Client: The target is a DAK2 domain-containing protein from Chloroflexota.

Target sequence: MAIDTARVEVLRKKPIDGLVFKRLVDAGVTWLRTNKDIVNALNVFPVPDGDTGTNMTLTLQAAWNEIKDLGTHNLGEMAAAVSKGALMGARGNSGVITSQILRGFSRGVHEKSVLDKEALVKAFGEARDTAYKGSSAPWRGRS

Starting binder: MSEDAEFAAALLRLLMEFTEALEKNKDVAALDFKLKQEEDSVTLTLDFLFKNGKRVREKLKVEFDDNGITRFKIEIEKS

The two are predicted to dock like this:
Amino acid sequence: MAIDTARVEVLRKKPIDGLVFKRLVDAGVTWLRTNKDIVNALNVFPVPDGDTGTNMTLTLQAAWNEIKDLGTHNLGEMAAAVSKGALMGARGNSGVITSQILRGFSRGVHEKSVLDKEALVKAFGEARDTAYKGSSAPWRGRS
Amino acid sequence: MSEDAEFAAALLRLLMEFTEALEKNKDVAALDFKLKQEEDSVTLTLDFLFKNGKRVREKLKVEFDDNGITRFKIEIEKS
């Protein structure tokens, strides 16, 4: 058994509201587009799948295009727009699954202006549940 | 890399791995996605059991104070 640990310090200065969330989306799309070969090499599966990275990038770019001119501080409003863009622009099976995750995330923060602890738990839980339903996966864990 | 980019990269890594598990489930015997909420943190655990007997467990722990997220940490365990 091998343990591989990474630690990164995140900003302590302000809540994650809609504009900070928008910056996270921008940074994520930029990082994925720039580093997709590295991401493919780091996956846990025996065979790398470039389609997943490509389709996620295209789907997240569509989400970015929906929000690039949106300036709301409200997390729920920004997340809803991200979800709309991802759903409209989803590419391939990976893109559809990505869009379902983002839709669930958006539902989890619907009434939240900032991403506090409660919001994060709801967002991740809804993202998980929506992705399972949308993927028709034959198995999943409970917790 | 900015703190936003580092957090986004951590989330995207987990999202990509979860998406692949759902899309290519023929190689995965079990997938568990757990959330644990504590006073000052939330931990997301992805637990993959592959059909060849390999297991990978990934944890993302996000720590909070009154002003929001203060730190995050990702751990990967393979066996």

Consultant: All structures and outcomes here are computed predictions, unverified by measurement.

Client: How would you characterise the impact of T19->M + E58->I + I69->V on the bound state?

Consultant: It is predicted to be greatly destabilised. In the binder's helix, M19 trades target S94 for M56, while nearby L15 loses target I101, so the longer side chain may crowd this patch. On the strands, I58 makes no lasting contact and V69 adds target L115. No mutation can be blamed individually.

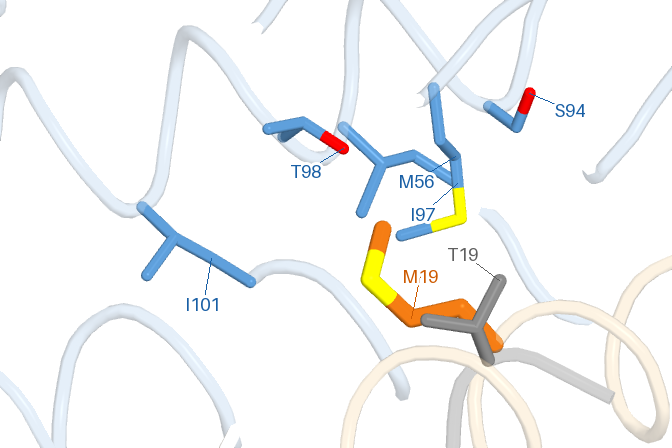
T19->M beside target M56, S94 and I97, with the old side chain gray, the new orange and target residues blue. These views use one predicted model apiece and draw its polar contacts as dashes; the text counts only contacts that most of the models share.

Client: Indicate whether L12->M raises, lowers, or preserves binding.

Consultant: It raises predicted binding, and this becomes the current lead. Helix residue M12 keeps leucine's contacts with target G28, W31 and L32 and also reaches L60. Flexible, unbranched methionine probably fills this hydrophobic pocket more deeply.

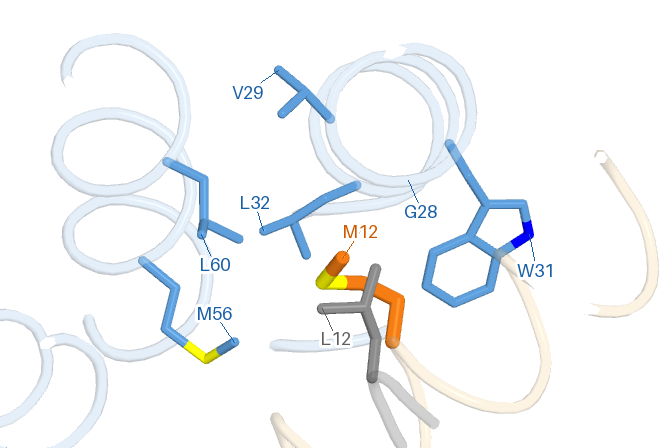
L12->M among target G28, W31, L32 and L60.

Client: I'm deciding whether to order N52->D. Does it bind better or worse than the current lead?

Consultant: Neither; the prediction is about the same, so the lead stays. This binder loop position loses its contact with target P46, which apparently contributes little.

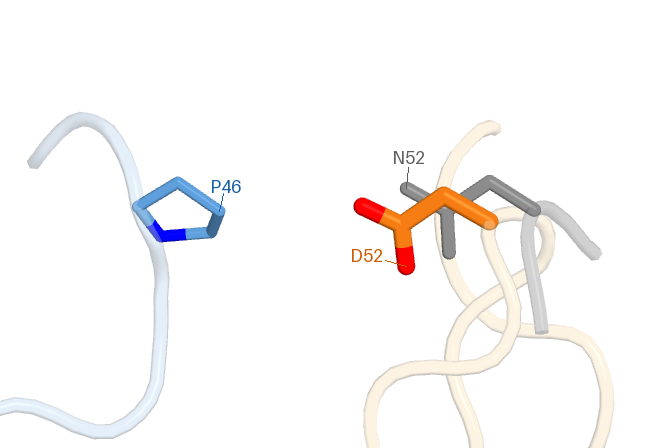
N52->D near target P46.

Client: So if I introduce A9->V + L11->Y + V28->W, does binding go down?

Consultant: Yes, predicted binding drops sharply. In the helix, V9 still meets target W31 and Y11 presses closer to target F124, while loop residue W28 reaches target A137 and P138. However, binder M16, F18 and E20 lose contacts with target V39, A131 and F45, respectively. The combined bulk may unseat the helix.

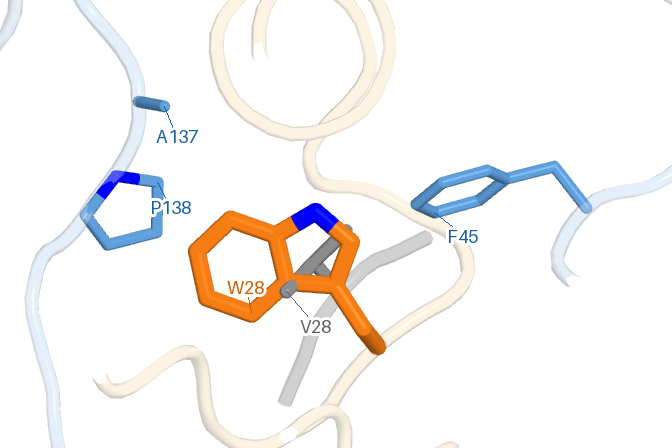
V28->W with target F45, A137 and P138.

Client: Quick sanity check on A8->R + L15->R + E38->S: gain, loss, or wash?

Consultant: A large predicted loss, with no reliable bound arrangement to inspect. In the lead, helix residue A8 sits against target L24 and A27, and L15 against target M56 and I101. Long, charged arginines plausibly suit neither hydrophobic patch. Strand residue E38 bonds to target K117 through backbone, which serine could in principle preserve.

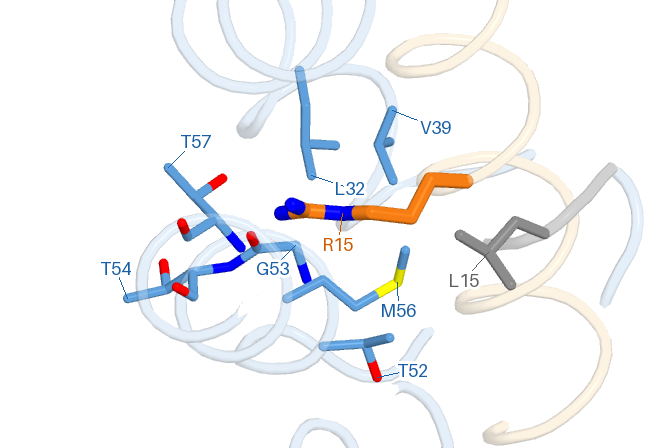
L15->R laid onto the earlier design's pose, near target L32, T52 and M56.

Client: What does F7->D + N52->T + I76->F do to the bound state?

Consultant: It is destabilised in the prediction. Helix position 7 gives up target I16 and L24 for V10. Loop residue T52 retains target P46, and strand residue F76 shifts its backbone hydrogen bond from target T5 to A6. Replacing an aromatic ring with a charge on a hydrophobic surface is my suspect, though it isn't isolated.

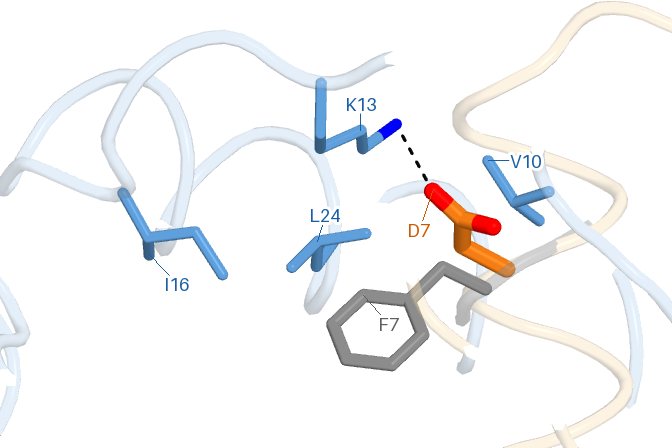
F7->D with target V10, I16 and L24.

Client: Does E3->N + E6->S + D40->G raise, lower, or preserve binding?

Consultant: It is expected to preserve it, leaving the lead unchanged. At the helix's start, N3 loses target L11 and only grazes V10, while S6 lets go of V10. Loop position 40 skims target K117 either way. These contacts seem peripheral.

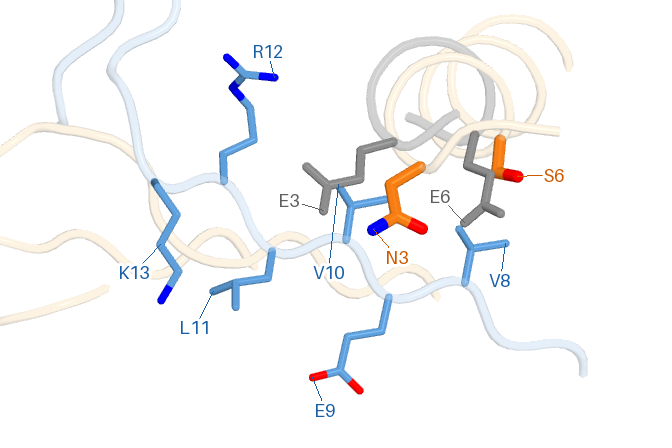
E3->N + E6->S near target V10 and L11.

Client: Would a T70->S variant bind better or worse than the current lead?

Consultant: About the same, as computed, so it isn't adopted. This binder strand residue pairs with target R12 backbone to backbone, a hydrogen bond that doesn't need threonine's methyl group.

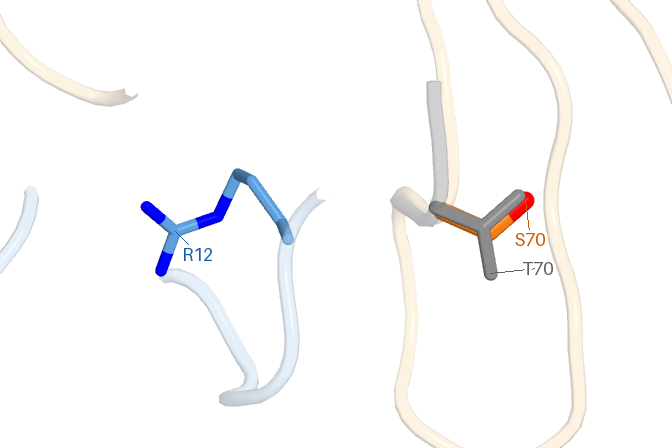
T70->S beside target R12.

Client: If I introduce E6->V + N25->M + F33->Q, does binding go down?

Consultant: Yes, it is predicted to fall steeply. On the binder's first strand, Q33 stays near target R128 and gains W139, but loses phenylalanine's contact with F124 and the backbone hydrogen bond to R128. Helix residue V6 leaves target V10, and loop residue M25 adds target S135. Loosening that strand could explain the drop, but the mutations aren't separated.

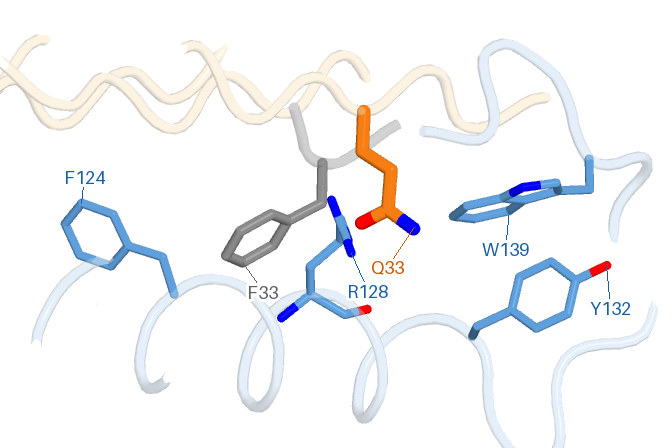
F33->Q with target F124, R128 and W139.

Client: And E20->F: gain, loss, or wash?

Consultant: A predicted wash, so the lead stands. Helix position 20 already touches target F45, and the ring adds V39, V47 and T52. The contacts don't explain why that extra surface earns nothing.

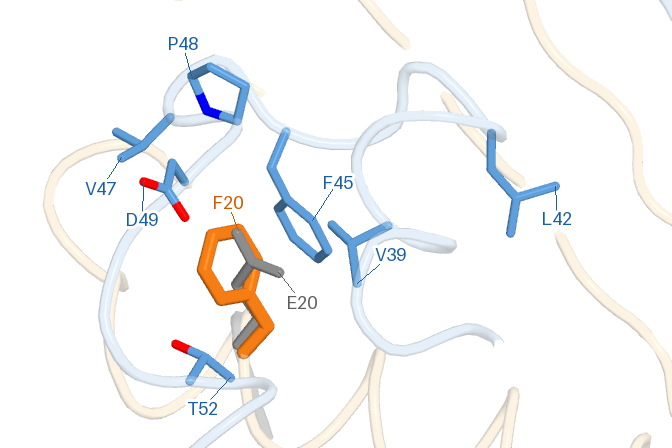
E20->F among target V39, F45, V47 and T52.

Client: How does I74->M affect the bound state?

Consultant: Its modelled stability is essentially unaltered, and the lead stays. This binder strand residue's backbone hydrogen bond moves from target R7 to A6, suggesting some play in the pairing.

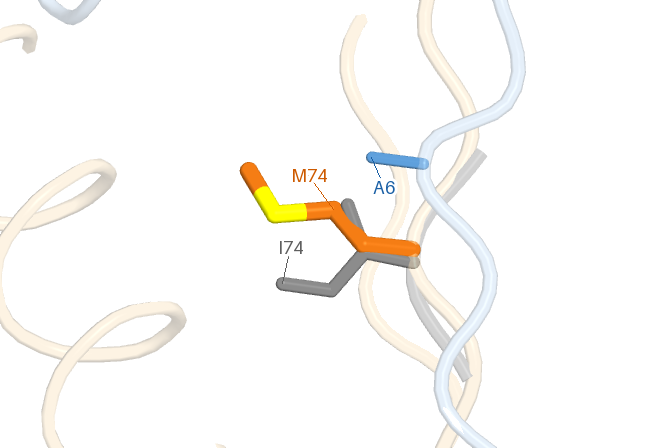
I74->M beside target A6.

Client: Indicate whether L15->H + F48->L + K78->R raises, lowers, or preserves binding.

Consultant: It preserves predicted binding, without displacing the lead. Helix residue H15 keeps target M56 and I101 and adds a hydrogen bond to T98, so a compact polar ring can apparently fit here. On the strands, L48 brushes target V44 and R78 bonds to target L42's backbone. Binder F33 loses target F124, so gains and losses may cancel.

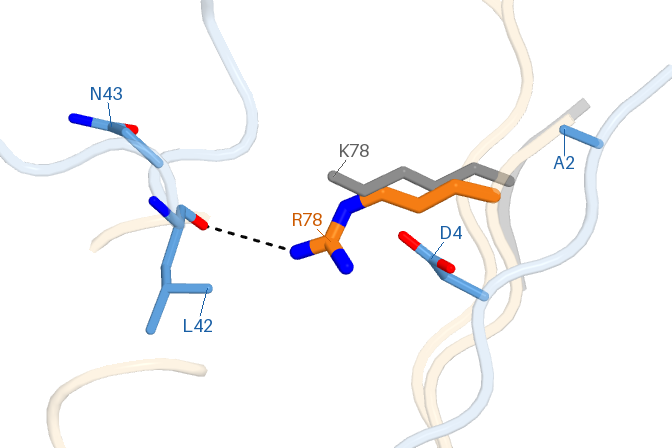
K78->R with target A2, D4, L42 and N43.

Client: I'm considering ordering A8->L + F18->Y + E77->R. Better or worse than the current lead?

Consultant: Worse; predicted binding drops. In the helix, L8 trades target L24 for G28, and Y18 leaves target A131 while bonding to target R128's backbone. Strand residue R77 keeps target I3. Binder D4 and F7 also lose target L24, and M12 loses target L60, suggesting that larger side chains shift the helix.

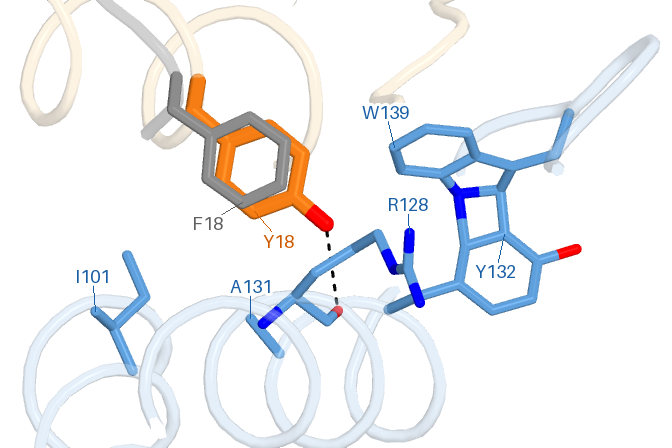
F18->Y with target I101, R128 and A131.

Client: So with R13->A + N52->D + K73->L, does binding go down?

Consultant: Yes, it drops in the prediction. Helix residue A13 settles against target W31 and F45, and strand residue L73 against target R7 and E9, but binder E20 and F50 lose target F45. D52 again releases target P46. It is neutral alone, which points to the other mutations or the combination, perhaps through disturbing the target's F45 loop.

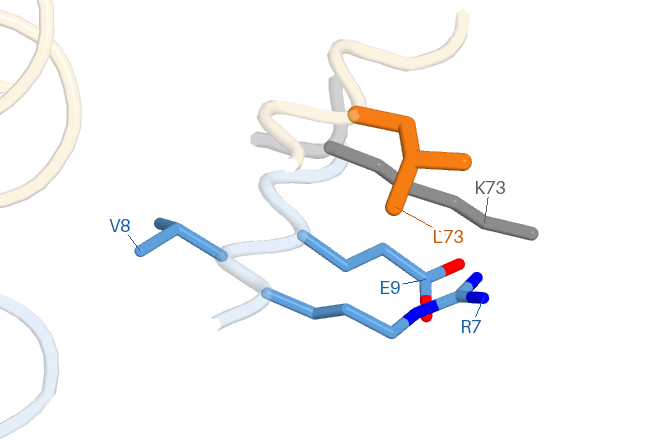
K73->L with target R7, V8 and E9.

Client: Quick check on D27->Y + T70->S + I74->M: gain, loss, or wash?

Consultant: A predicted gain, and all three mutations enter the current lead. In the binder loop, D27 only grazes target V47, whereas Y27 lies against target F45 and P46, good partners for an aromatic ring. S70 keeps its backbone bond to target R12, while M74 loses the one to target R7. Those two are each neutral alone, so tyrosine is the likeliest contributor, though it may depend on them.

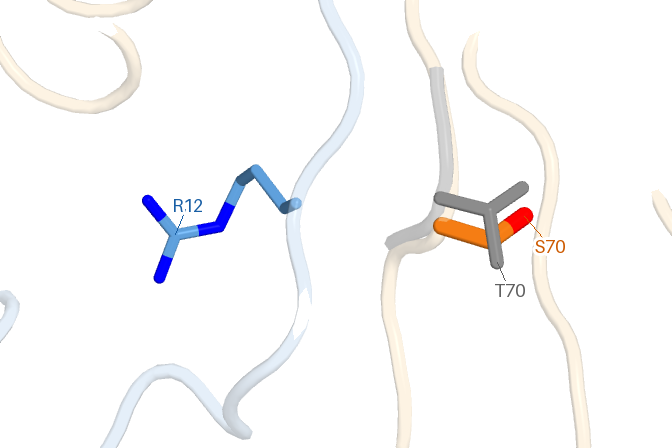
T70->S beside target R12.

Client: How would you characterise the impact of D4->W + E6->Q + E38->K on the bound state?

Consultant: Its predicted stability is about unchanged, so the lead holds. Helix position 4 exchanges salt bridges to target R12 and R23 for hydrophobic contact with L11, I16 and V20, possibly an even trade. Q6 releases target V10, and K38 retains the backbone bond to target K117 despite the reversed charge.

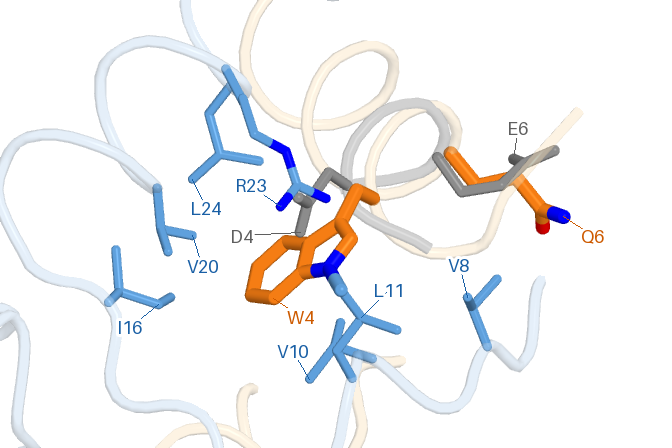
D4->W + E6->Q with target V10, L11, I16, V20 and R23.

Client: Which design comes out best overall?

Consultant: The one carrying L12->M + D27->Y + T70->S + I74->M. It is predicted to bind far better than the start, with a confidently modelled interface.

Final sequence: MSEDAEFAAALMRLLMEFTEALEKNKYVAALDFKLKQEEDSVTLTLDFLFKNGKRVREKLKVEFDDNGISRFKMEIEKS

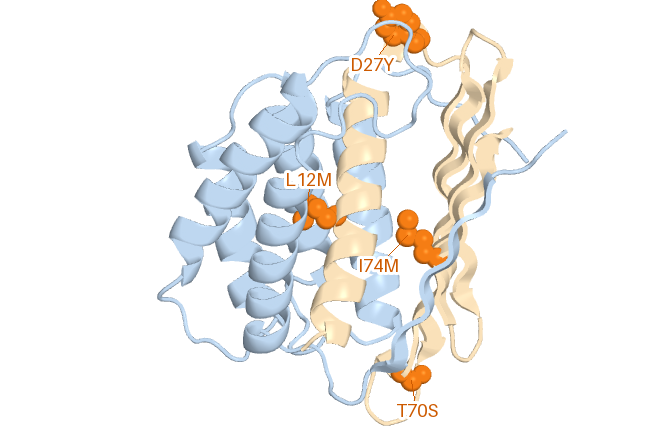
The final complex, with the target pale blue, the binder pale orange and side chains differing from the start as orange spheres.

Client: What does this target want from a binder?

Consultant: The predictions favor a closely fitted, largely hydrophobic helix face. The clearest preference is binder M12, reaching past target W31 and L32 to L60. Around it, the best design keeps aromatic F7 on target I16 and L24, small A8 and A9, L15 and F18 on target I101, and compact T19 by target I97 and T98.

Beyond the helix, they favor an aromatic at binder 27 against target F45 and P46, with F33 retained by target F124 and R128. Binder 38 and 70 bond through backbone and tolerate the swaps K38 and S70, while positions 3, 6, 20 and 52 also look permissive.

They argue against charges at binder 7, 8 or 15, extra bulk at 8, 9, 11, 18, 19 or 28, and glutamine at 33, although each warning rests on combined mutations. Additional contacts alone don't ensure better predicted binding, especially when the helix loses existing ones.